Interviewer: The target is the putative esterase VC_A0580 from Vibrio cholerae: MSIWNKPISLEILNATSKNTLIEHLNIIYTEVTENSISATMPVCHFTHQPLGMLHGGASVVLAETLGSVAANFSVGEDAYCVGLDINANHVRAMREGLVTGTAVPLHIGVSTQVWQIEIKDEQGRLVCISRLTVAVKRSRPNQAKPVAEV

The starting nanobody, numbered sequentially along its chain, is: EVQLVESGGGLVQPGGSLTLSCAASGFTFSDSNMAWYRQAPGKKRELVAYIDSGGSTVYMDSVKGRFTISRDNAKNSVYLQMNSLRAEDTAVYYCAKFDFVVGGGGSSVYYYWGQGTLVTVSS

The two are predicted to dock like this:
Amino acid sequence: MSIWNKPISLEILNATSKNTLIEHLNIIYTEVTENSISATMPVCHFTHQPLGMLHGGASVVLAETLGSVAANFSVGEDAYCVGLDINANHVRAMREGLVTGTAVPLHIGVSTQVWQIEIKDEQGRLVCISRLTVAVKRSRPNQAKPVAEV
Amino acid sequence: EVQLVESGGGLVQPGGSLTLSCAASGFTFSDSNMAWYRQAPGKKRELVAYIDSGGSTVYMDSVKGRFTISRDNAKNSVYLQMNSLRAEDTAVYYCAKFDFVVGGGGSSVYYYWGQGTLVTVSS
């Protein structure tokens, strides 16, 4: 059974990454299953930390992106999700290549959700594991800009 | 309030052409990203074509080369030109507006939908 309650496709996910941090880090969505979303991110100079290894924060950007998108597509048309907390454990150093992140649900509640994101190297070895907690907001955004405060 | 009104659906023979229109109101159209989706009986609603505020487009594979999405910011309208229509293109076609919510981690997306216009491709 699919957990998605909004129309989801790789085409729309990648199209909406244009002119964002997601594009800047060259994060590319590669798979949507009935209960998961996956994306790749290169390990290279723009995702390195100063010693030439994958920056732990870059891994967290990938994890946050996957979890937030997954959460938003898992709720109905009258709702959206806002990130509350993300944590991550960095368990393998990398200098080059490609990582793949996959978000799966741990809890899809009425008011909160928890997503697990596993980021793996090309041999399937764990690089980073994260949990993203989101709040579910249930309002219709019939106004032009329902949330932004500036 | 956001309003999207589709028109131009109808019955057409295979190989024929049809133009769908979507008239938009209640928001700053020139800043918005727009799309056409479709839903065949018993199927999930699926993306057909997308156009961003800058005019960049994305199409599903099965319609590339046959369908063209376009926008006219002066008329607050988005169009879908459908050529070389096939029986499998039969569906209700929906105009959609994406609204991005700033705040929280990652992206937040809202859909606004029109009421739909039926396209039937049959002999």
């Amino acid at each position: 059974m699919s957990i998605w309650n909004k129309p989801i496709s790789l085409e729309i996910l990648n199209a909406t990454s244009k002119n964002t941090l997601i594009e800047h880090l060259n994060i590319i969505y590669t798979e949507v299953t009935e209960n998961s979303i996956s994306a790749t991110m290169p390990v290279c100079h723009f995702t390195h930390q100063p010693l030439g290894m994958l920056h732990g924060g870059a891994s967290v950007v990938l994890a946050e992106t996957l979890g937030s998108v997954a959460a938003n597509f898992s709720v109905g048309e009258d709702a959206y999700c806002v990130g509350l907390d993300i944590n991550a454990n960095h368990v393998r150093a990398m200098r080059e290549g490609l990582v793949t992140g996959t978000a799966v649900p741990l809890h899809i509640g009425v008011s909160t959700q928890v997503w697990q994101i596993e980021i793996k190297d090309e041999q399937g070895r764990l690089v980073c594991i994260s949990r993203l907690t989101v709040a579910v907001k249930r309002s219709r955004p019939n106004q032009a800009k329902p949330v932004a405060e500036v | 309030e956001v309003q999207l009104v589709e028109s131009g659906g109808g019955l057409v023979q295979p190989g024929g052409s049809l133009t769908l229109s979507c008239a938009a109101s209640g928001f700053t159209f020139s800043d918005s990203n727009m799309a056409w989706y479709r839903q065949a009986p018993g199927k999930k609603r699926e993306l057909v074509a997308y156009i961003d505020s800058g005019g960049s487009t994305v199409y599903m594979d099965s319609v590339k080369g046959r369908f063209t999405i376009s926008r006219d910011n002066a008329k607050n309208s988005v169009y879908l030109q459908m050529n070389s229509l096939r029986a499998e293109d039969t569906a209700v076609y929906y105009c959609a507006k994406f609204d991005f919510v700033v705040g929280g981690g990652g992206s937040s997306v809202y859909y606004y939908w029109g009421q739909g216009t039926l396209v039937t491709v049959s002999s």

Designer: Every structure and change in binding described here is predicted, not measured.

Interviewer: With Val102→Phe/Tyr112→Val in the CDR3 loop, would you call it a stronger or weaker binder?

Designer: Neither; it is predicted to be comparable. Val102 has no consistent partner, while Phe102 rests against target Ile22, Ser68 and Val69. Position 112 goes from grazing target Asn142 and Gln143 to touching Ala144. The binder moves, though, and its Asp52 loses a salt bridge to target Lys18, so gains and losses may cancel. Neither swap stays.

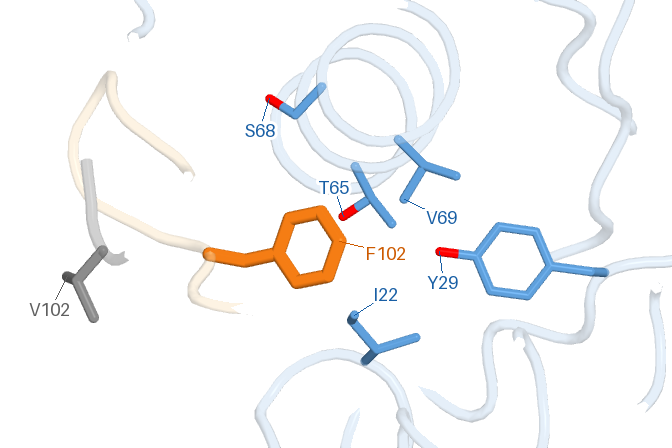
Val102→Phe near target Ile22, Ser68 and Val69, with the old binder overlaid on the new pose, the old side chain gray, the new one orange and target residues blue. Dashes in these pictures mark polar contacts in a single prediction; a bond that most other predictions lack is treated as absent in the text.

Interviewer: How does binding shift, if at all, with Tyr111→Phe in CDR3?

Designer: It shifts upward in the prediction. Removing the hydroxyl costs a hydrogen bond to the backbone of target Pro7, but the ring now lies against Lys6 and Pro7 as well as Phe73. It may settle better without that hydroxyl. This mutant becomes the baseline.

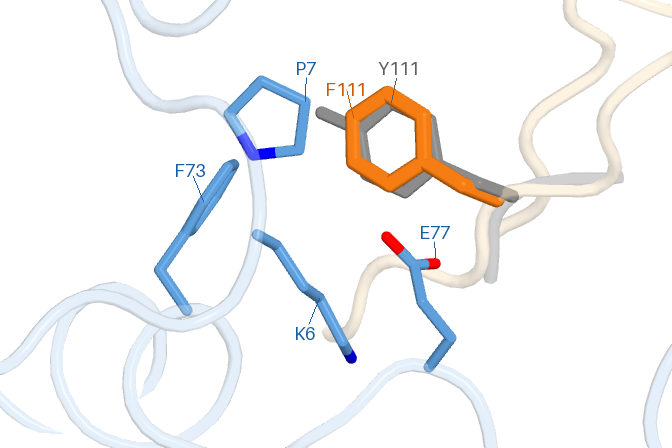
Tyr111→Phe with target Lys6, Pro7, Phe73 and Glu77.

Interviewer: Relative to that baseline, is the CDR3 mutant Gly104→Gln/Gly105→Arg tighter or looser?

Designer: Neither; computed affinity is about level. The glycines make backbone hydrogen bonds to target Gly83 and Ser68, while their long replacements only brush Val82. A new salt bridge from binder Arg45 to target Glu149 may compensate. The baseline stands.

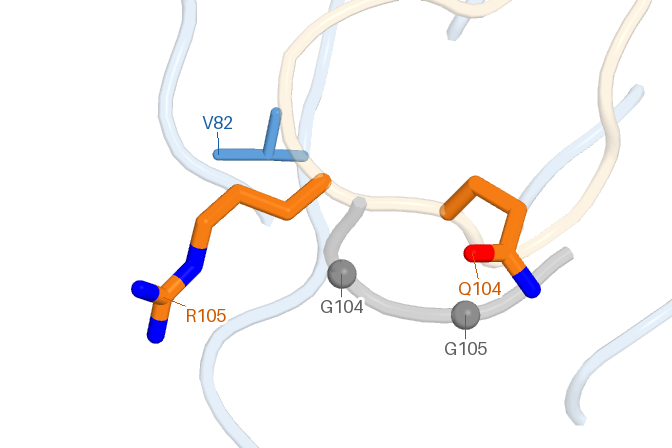
Gly104→Gln/Gly105→Arg beside target Val82, with the old binder overlaid on the new pose.

Interviewer: Is complex formation favoured or disfavoured by Val101→Gly/Ser107→Thr, also in CDR3?

Designer: Neither, as modelled. Position 101 trades faint contact with target Tyr80 and Lys145 for faint contact with Ser68. Position 107 loses its backbone hydrogen bond to target Asn72, perhaps offset by a new bond from binder Glu1 to target Asn142. The pair is dropped.

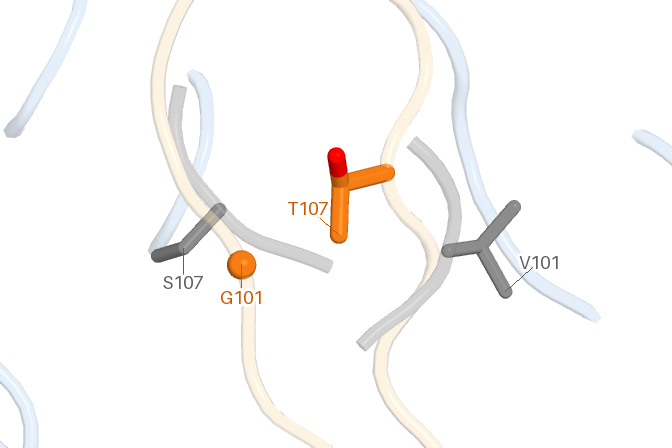
Val101→Gly/Ser107→Thr, with the old binder overlaid on the new pose and no target residue near enough to draw.

Interviewer: Real talk, is Val109→Phe in CDR3 bad news for binding?

Designer: No, the prediction is neutral. Val109 touches target Phe73 and makes a backbone hydrogen bond to Lys6. In a shifted pose, the larger ring meets target Pro146 and Val147 instead, apparently an even trade. Valine stays.

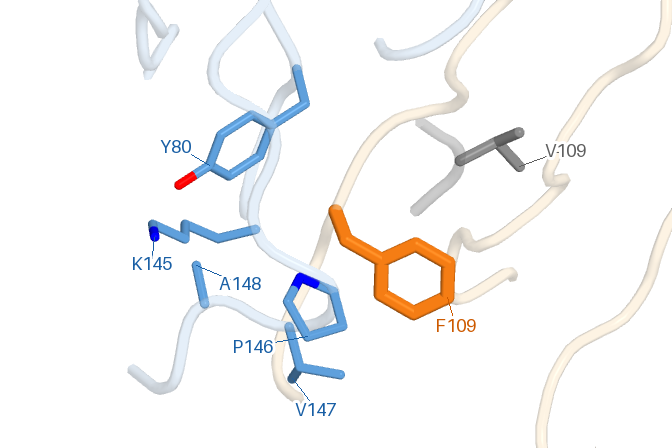
Val109→Phe near target Tyr80, Pro146 and Val147, with the old binder overlaid on the new pose.

Interviewer: Would Val109→Met make a stronger or weaker binder?

Designer: Neither; expected binding is much the same. Flexible methionine keeps both of valine's contacts and also reaches target Thr16 and Val69. However, binder Gly104 and Ser107 lose their backbone hydrogen bonds, which may cancel the extra packing. The baseline is unchanged.

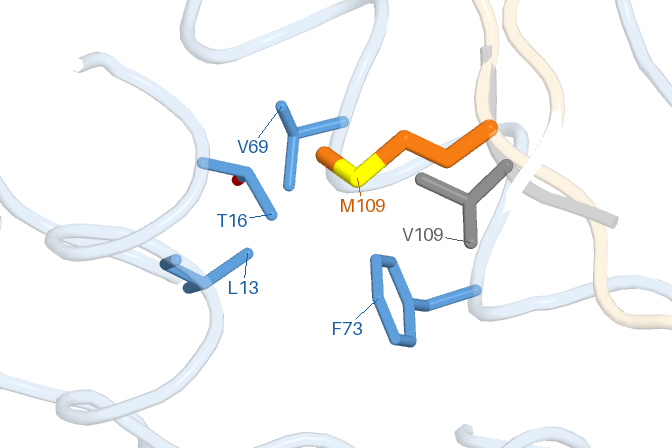
Val109→Met with target Leu13, Thr16, Val69 and Phe73.

Interviewer: Which way, if any, does binding shift with Tyr110→Arg in CDR3?

Designer: Downward, by prediction. Tyrosine lies against target Tyr80 and Ser139, whereas arginine hydrogen-bonds to the backbone of Arg140. The binder repositions, and its Ser56, Gly104 and Ser107 lose hydrogen bonds, which may outweigh those gained near its N-terminus. The baseline keeps tyrosine.

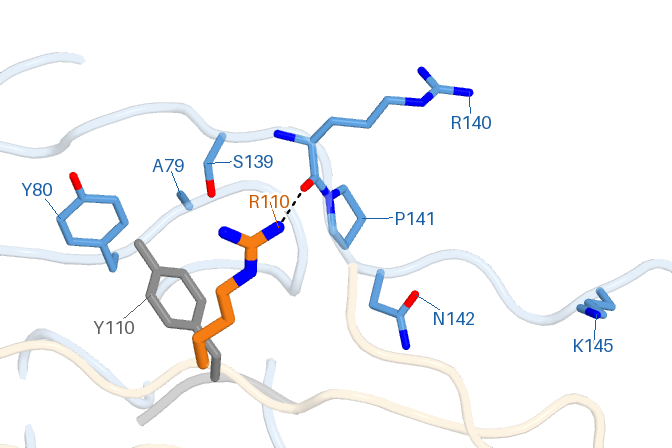
Tyr110→Arg with target Tyr80, Ser139, Arg140 and Pro141.

Interviewer: Is Gly105→Pro/Ser108→Gly, in the same loop, tighter or looser than the baseline?

Designer: Tighter, as modelled. Both positions give up hydrogen bonds, 105 to target Ser68 and 108 to Asn72, and make little contact afterwards. Meanwhile binder Phe100 settles against target Leu13 and Phe73. Proline restricts a backbone and glycine frees it, so together they may reshape the loop for better hydrophobic packing. Neither can be credited alone, and both enter the baseline.

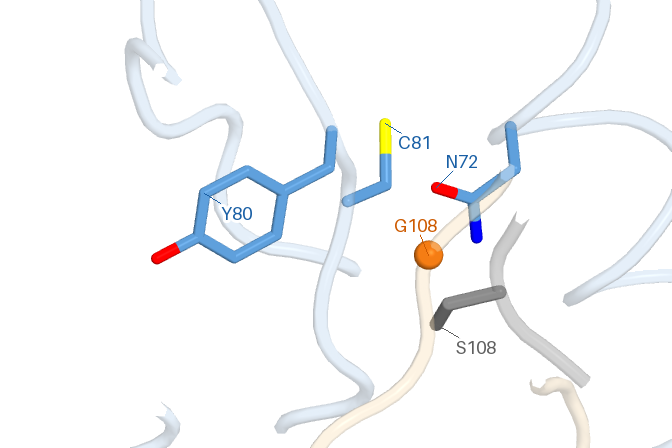
Ser108→Gly with target Asn72, Tyr80 and Cys81.

Interviewer: Does Gly104→Trp/Val109→Phe favour or disfavour the complex?

Designer: It slightly disfavours it in the prediction. Gly104 skims target Glu64, Ser68 and Gly83, and tryptophan, for all its size, only grazes Val82. Phe109 keeps the backbone bond to target Lys6 and the Phe73 contact, but exchanges packing against Lys6 and Asn72 for Thr16. Binder Phe100 also leaves target Leu13, suggesting that the added bulk displaces the loop. Neither swap is kept.

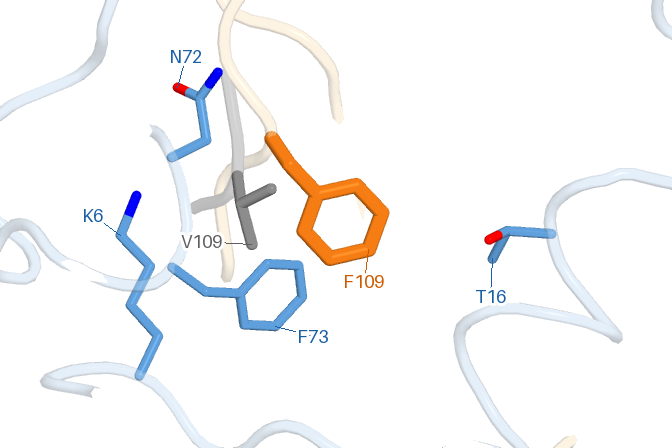
Val109→Phe with target Lys6, Thr16, Asn72 and Phe73.

Interviewer: Frankly, is Val58→Thr in CDR2 bad news?

Designer: No, computed binding hardly changes. Valine touches target Ala15, and threonine touches Glu11 on the same helix. Their shapes are similar, which may be why the added hydroxyl is tolerated. The baseline holds.

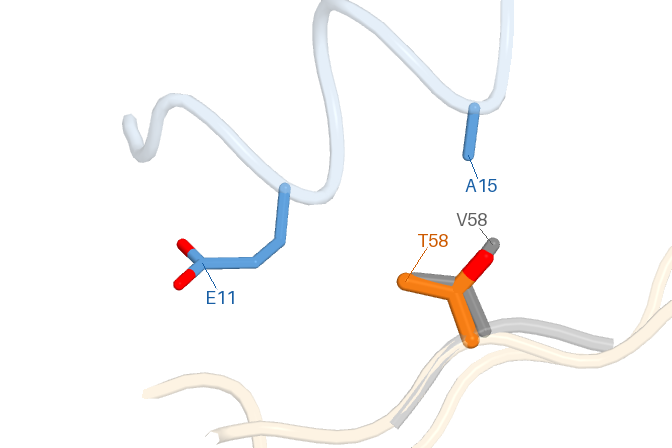
Val58→Thr with target Glu11 and Ala15.

Interviewer: Would you call Val58→Thr/Tyr110→Arg together stronger or weaker?

Designer: Slightly stronger, by prediction. Thr58 retains valine's contact with target Ala15. Position 110 leaves target Tyr80 and Pro146 to rest against Pro141 and hydrogen-bond to the backbones of Arg140 and Pro141, a natural role for arginine's donor groups. Threonine alone is neutral, which points to arginine. Yet that swap fares worse on the earlier baseline, so its value probably depends on the altered loop or on Thr58. Both swaps carry forward.

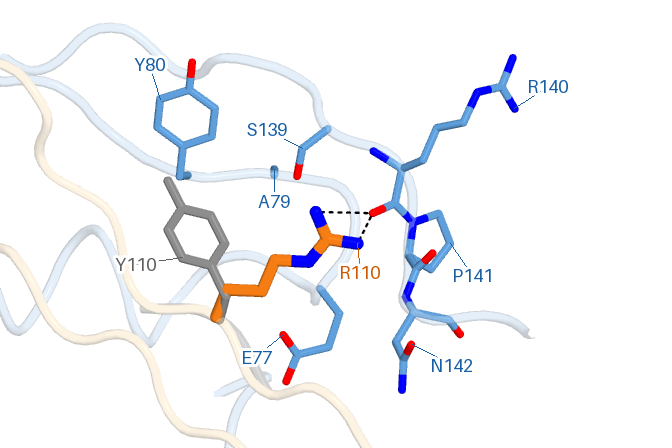
Tyr110→Arg with target Tyr80, Arg140, Pro141 and Asn142.

Interviewer: Does binding shift with Phe111→His?

Designer: It is predicted to shift upward. Histidine gives up phenylalanine's contacts with target Lys6 and Phe73, but stays against Pro7 and Glu77 and keeps the backbone hydrogen bond to Glu77. Its side chain adds another hydrogen bond to that glutamate, so a polar ring seems well matched to this acidic neighbour. His111 joins the baseline.

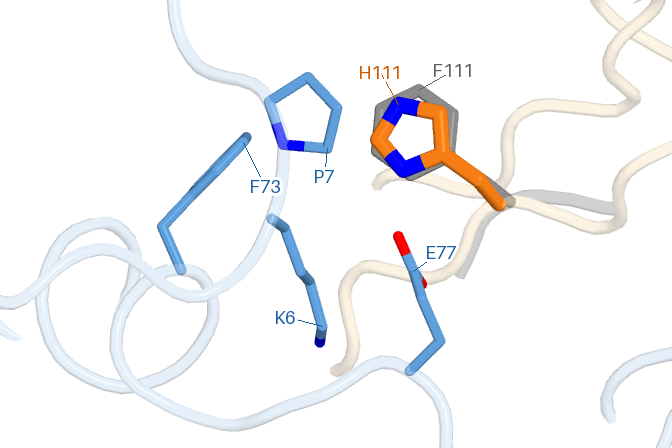
Phe111→His with target Lys6, Pro7, Phe73 and Glu77.

Interviewer: Against that baseline, is Phe98→Ile in CDR3 tighter or looser?

Designer: Slightly looser, as computed. Phenylalanine spans target Ile12 and Thr16, while isoleucine reaches only Ile12. Binder His111 also loses touch with target Pro7. The smaller side chain probably covers this helix less well, even with binder Tyr50 picking up target Thr16. Phe98 stays.

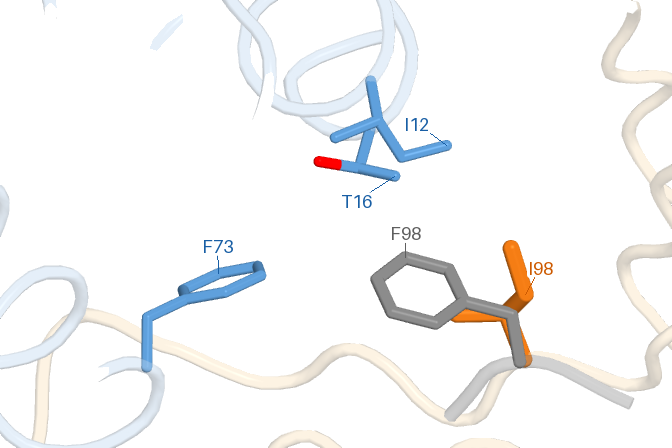
Phe98→Ile with target Ile12, Thr16 and Phe73.

Interviewer: Is complex formation favoured or disfavoured by Val101→Gly alone?

Designer: Favoured, in the prediction. Valine has no stable partner here and glycine merely brushes target Asn72, so the contacts don't explain it. Extra backbone freedom may suit this version of the loop, since the same swap paired with Ser107→Thr is neutral on an earlier baseline. Gly101 is kept.

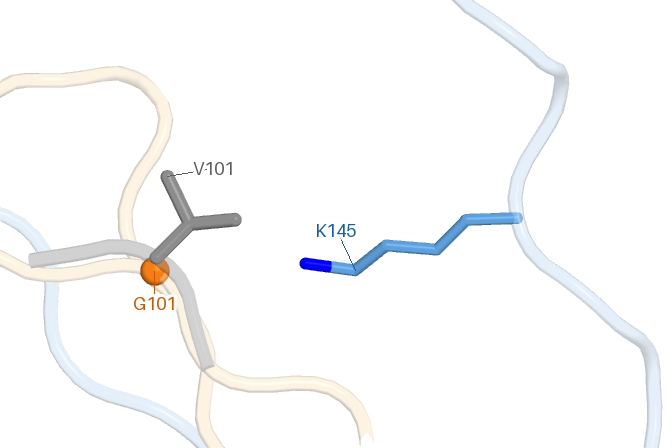
Val101→Gly with target Lys145.

Interviewer: Which design ranks best overall?

Designer: The one carrying Val58→Thr/Val101→Gly/Gly105→Pro/Ser108→Gly/Tyr110→Arg/Tyr111→His. It is predicted to bind far better than the start, with a confidently modelled interface. Its sequence is: EVQLVESGGGLVQPGGSLTLSCAASGFTFSDSNMAWYRQAPGKKRELVAYIDSGGSTTYMDSVKGRFTISRDNAKNSVYLQMNSLRAEDTAVYYCAKFDFGVGGPGSGVRHYWGQGTLVTVSS

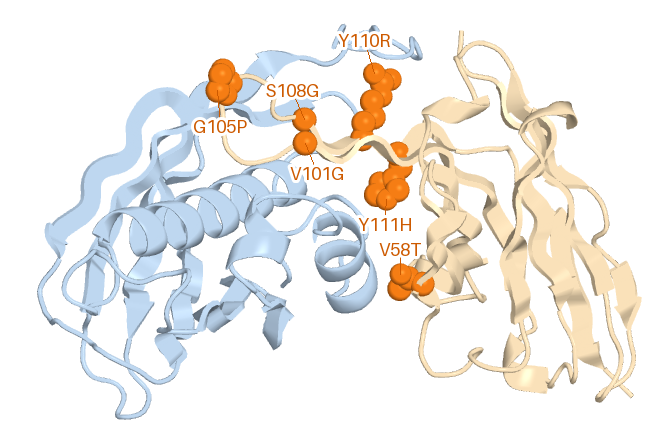
The whole final complex, with the target pale blue, the binder pale orange and side chains that differ from the start as orange spheres.

Interviewer: What does this target want from a binder?

Designer: The predictions favour hydrophobic cover for the target helix from Ile12 to Thr16, supplied by binder Leu47, Tyr50, Phe98 and Phe100, with binder Tyr37 and Trp113 against target Pro7. At binder position 111, they favour a ring that can hydrogen-bond to target Glu77. Valine suffices at 109, between target Lys6 and Phe73, and 58 accepts valine or threonine. Arginine at 110 reaches the backbone of target Arg140, but its benefit is slight and depends on context.

Within CDR3, the predictions favour Gly101 alongside the Pro105 and Gly108 pair, probably for loop shape. They argue against shrinking Phe98 or adding bulky rings at 104 and 109 together. Extra local contact alone is a poor guide, because the binder can shift and lose as much elsewhere.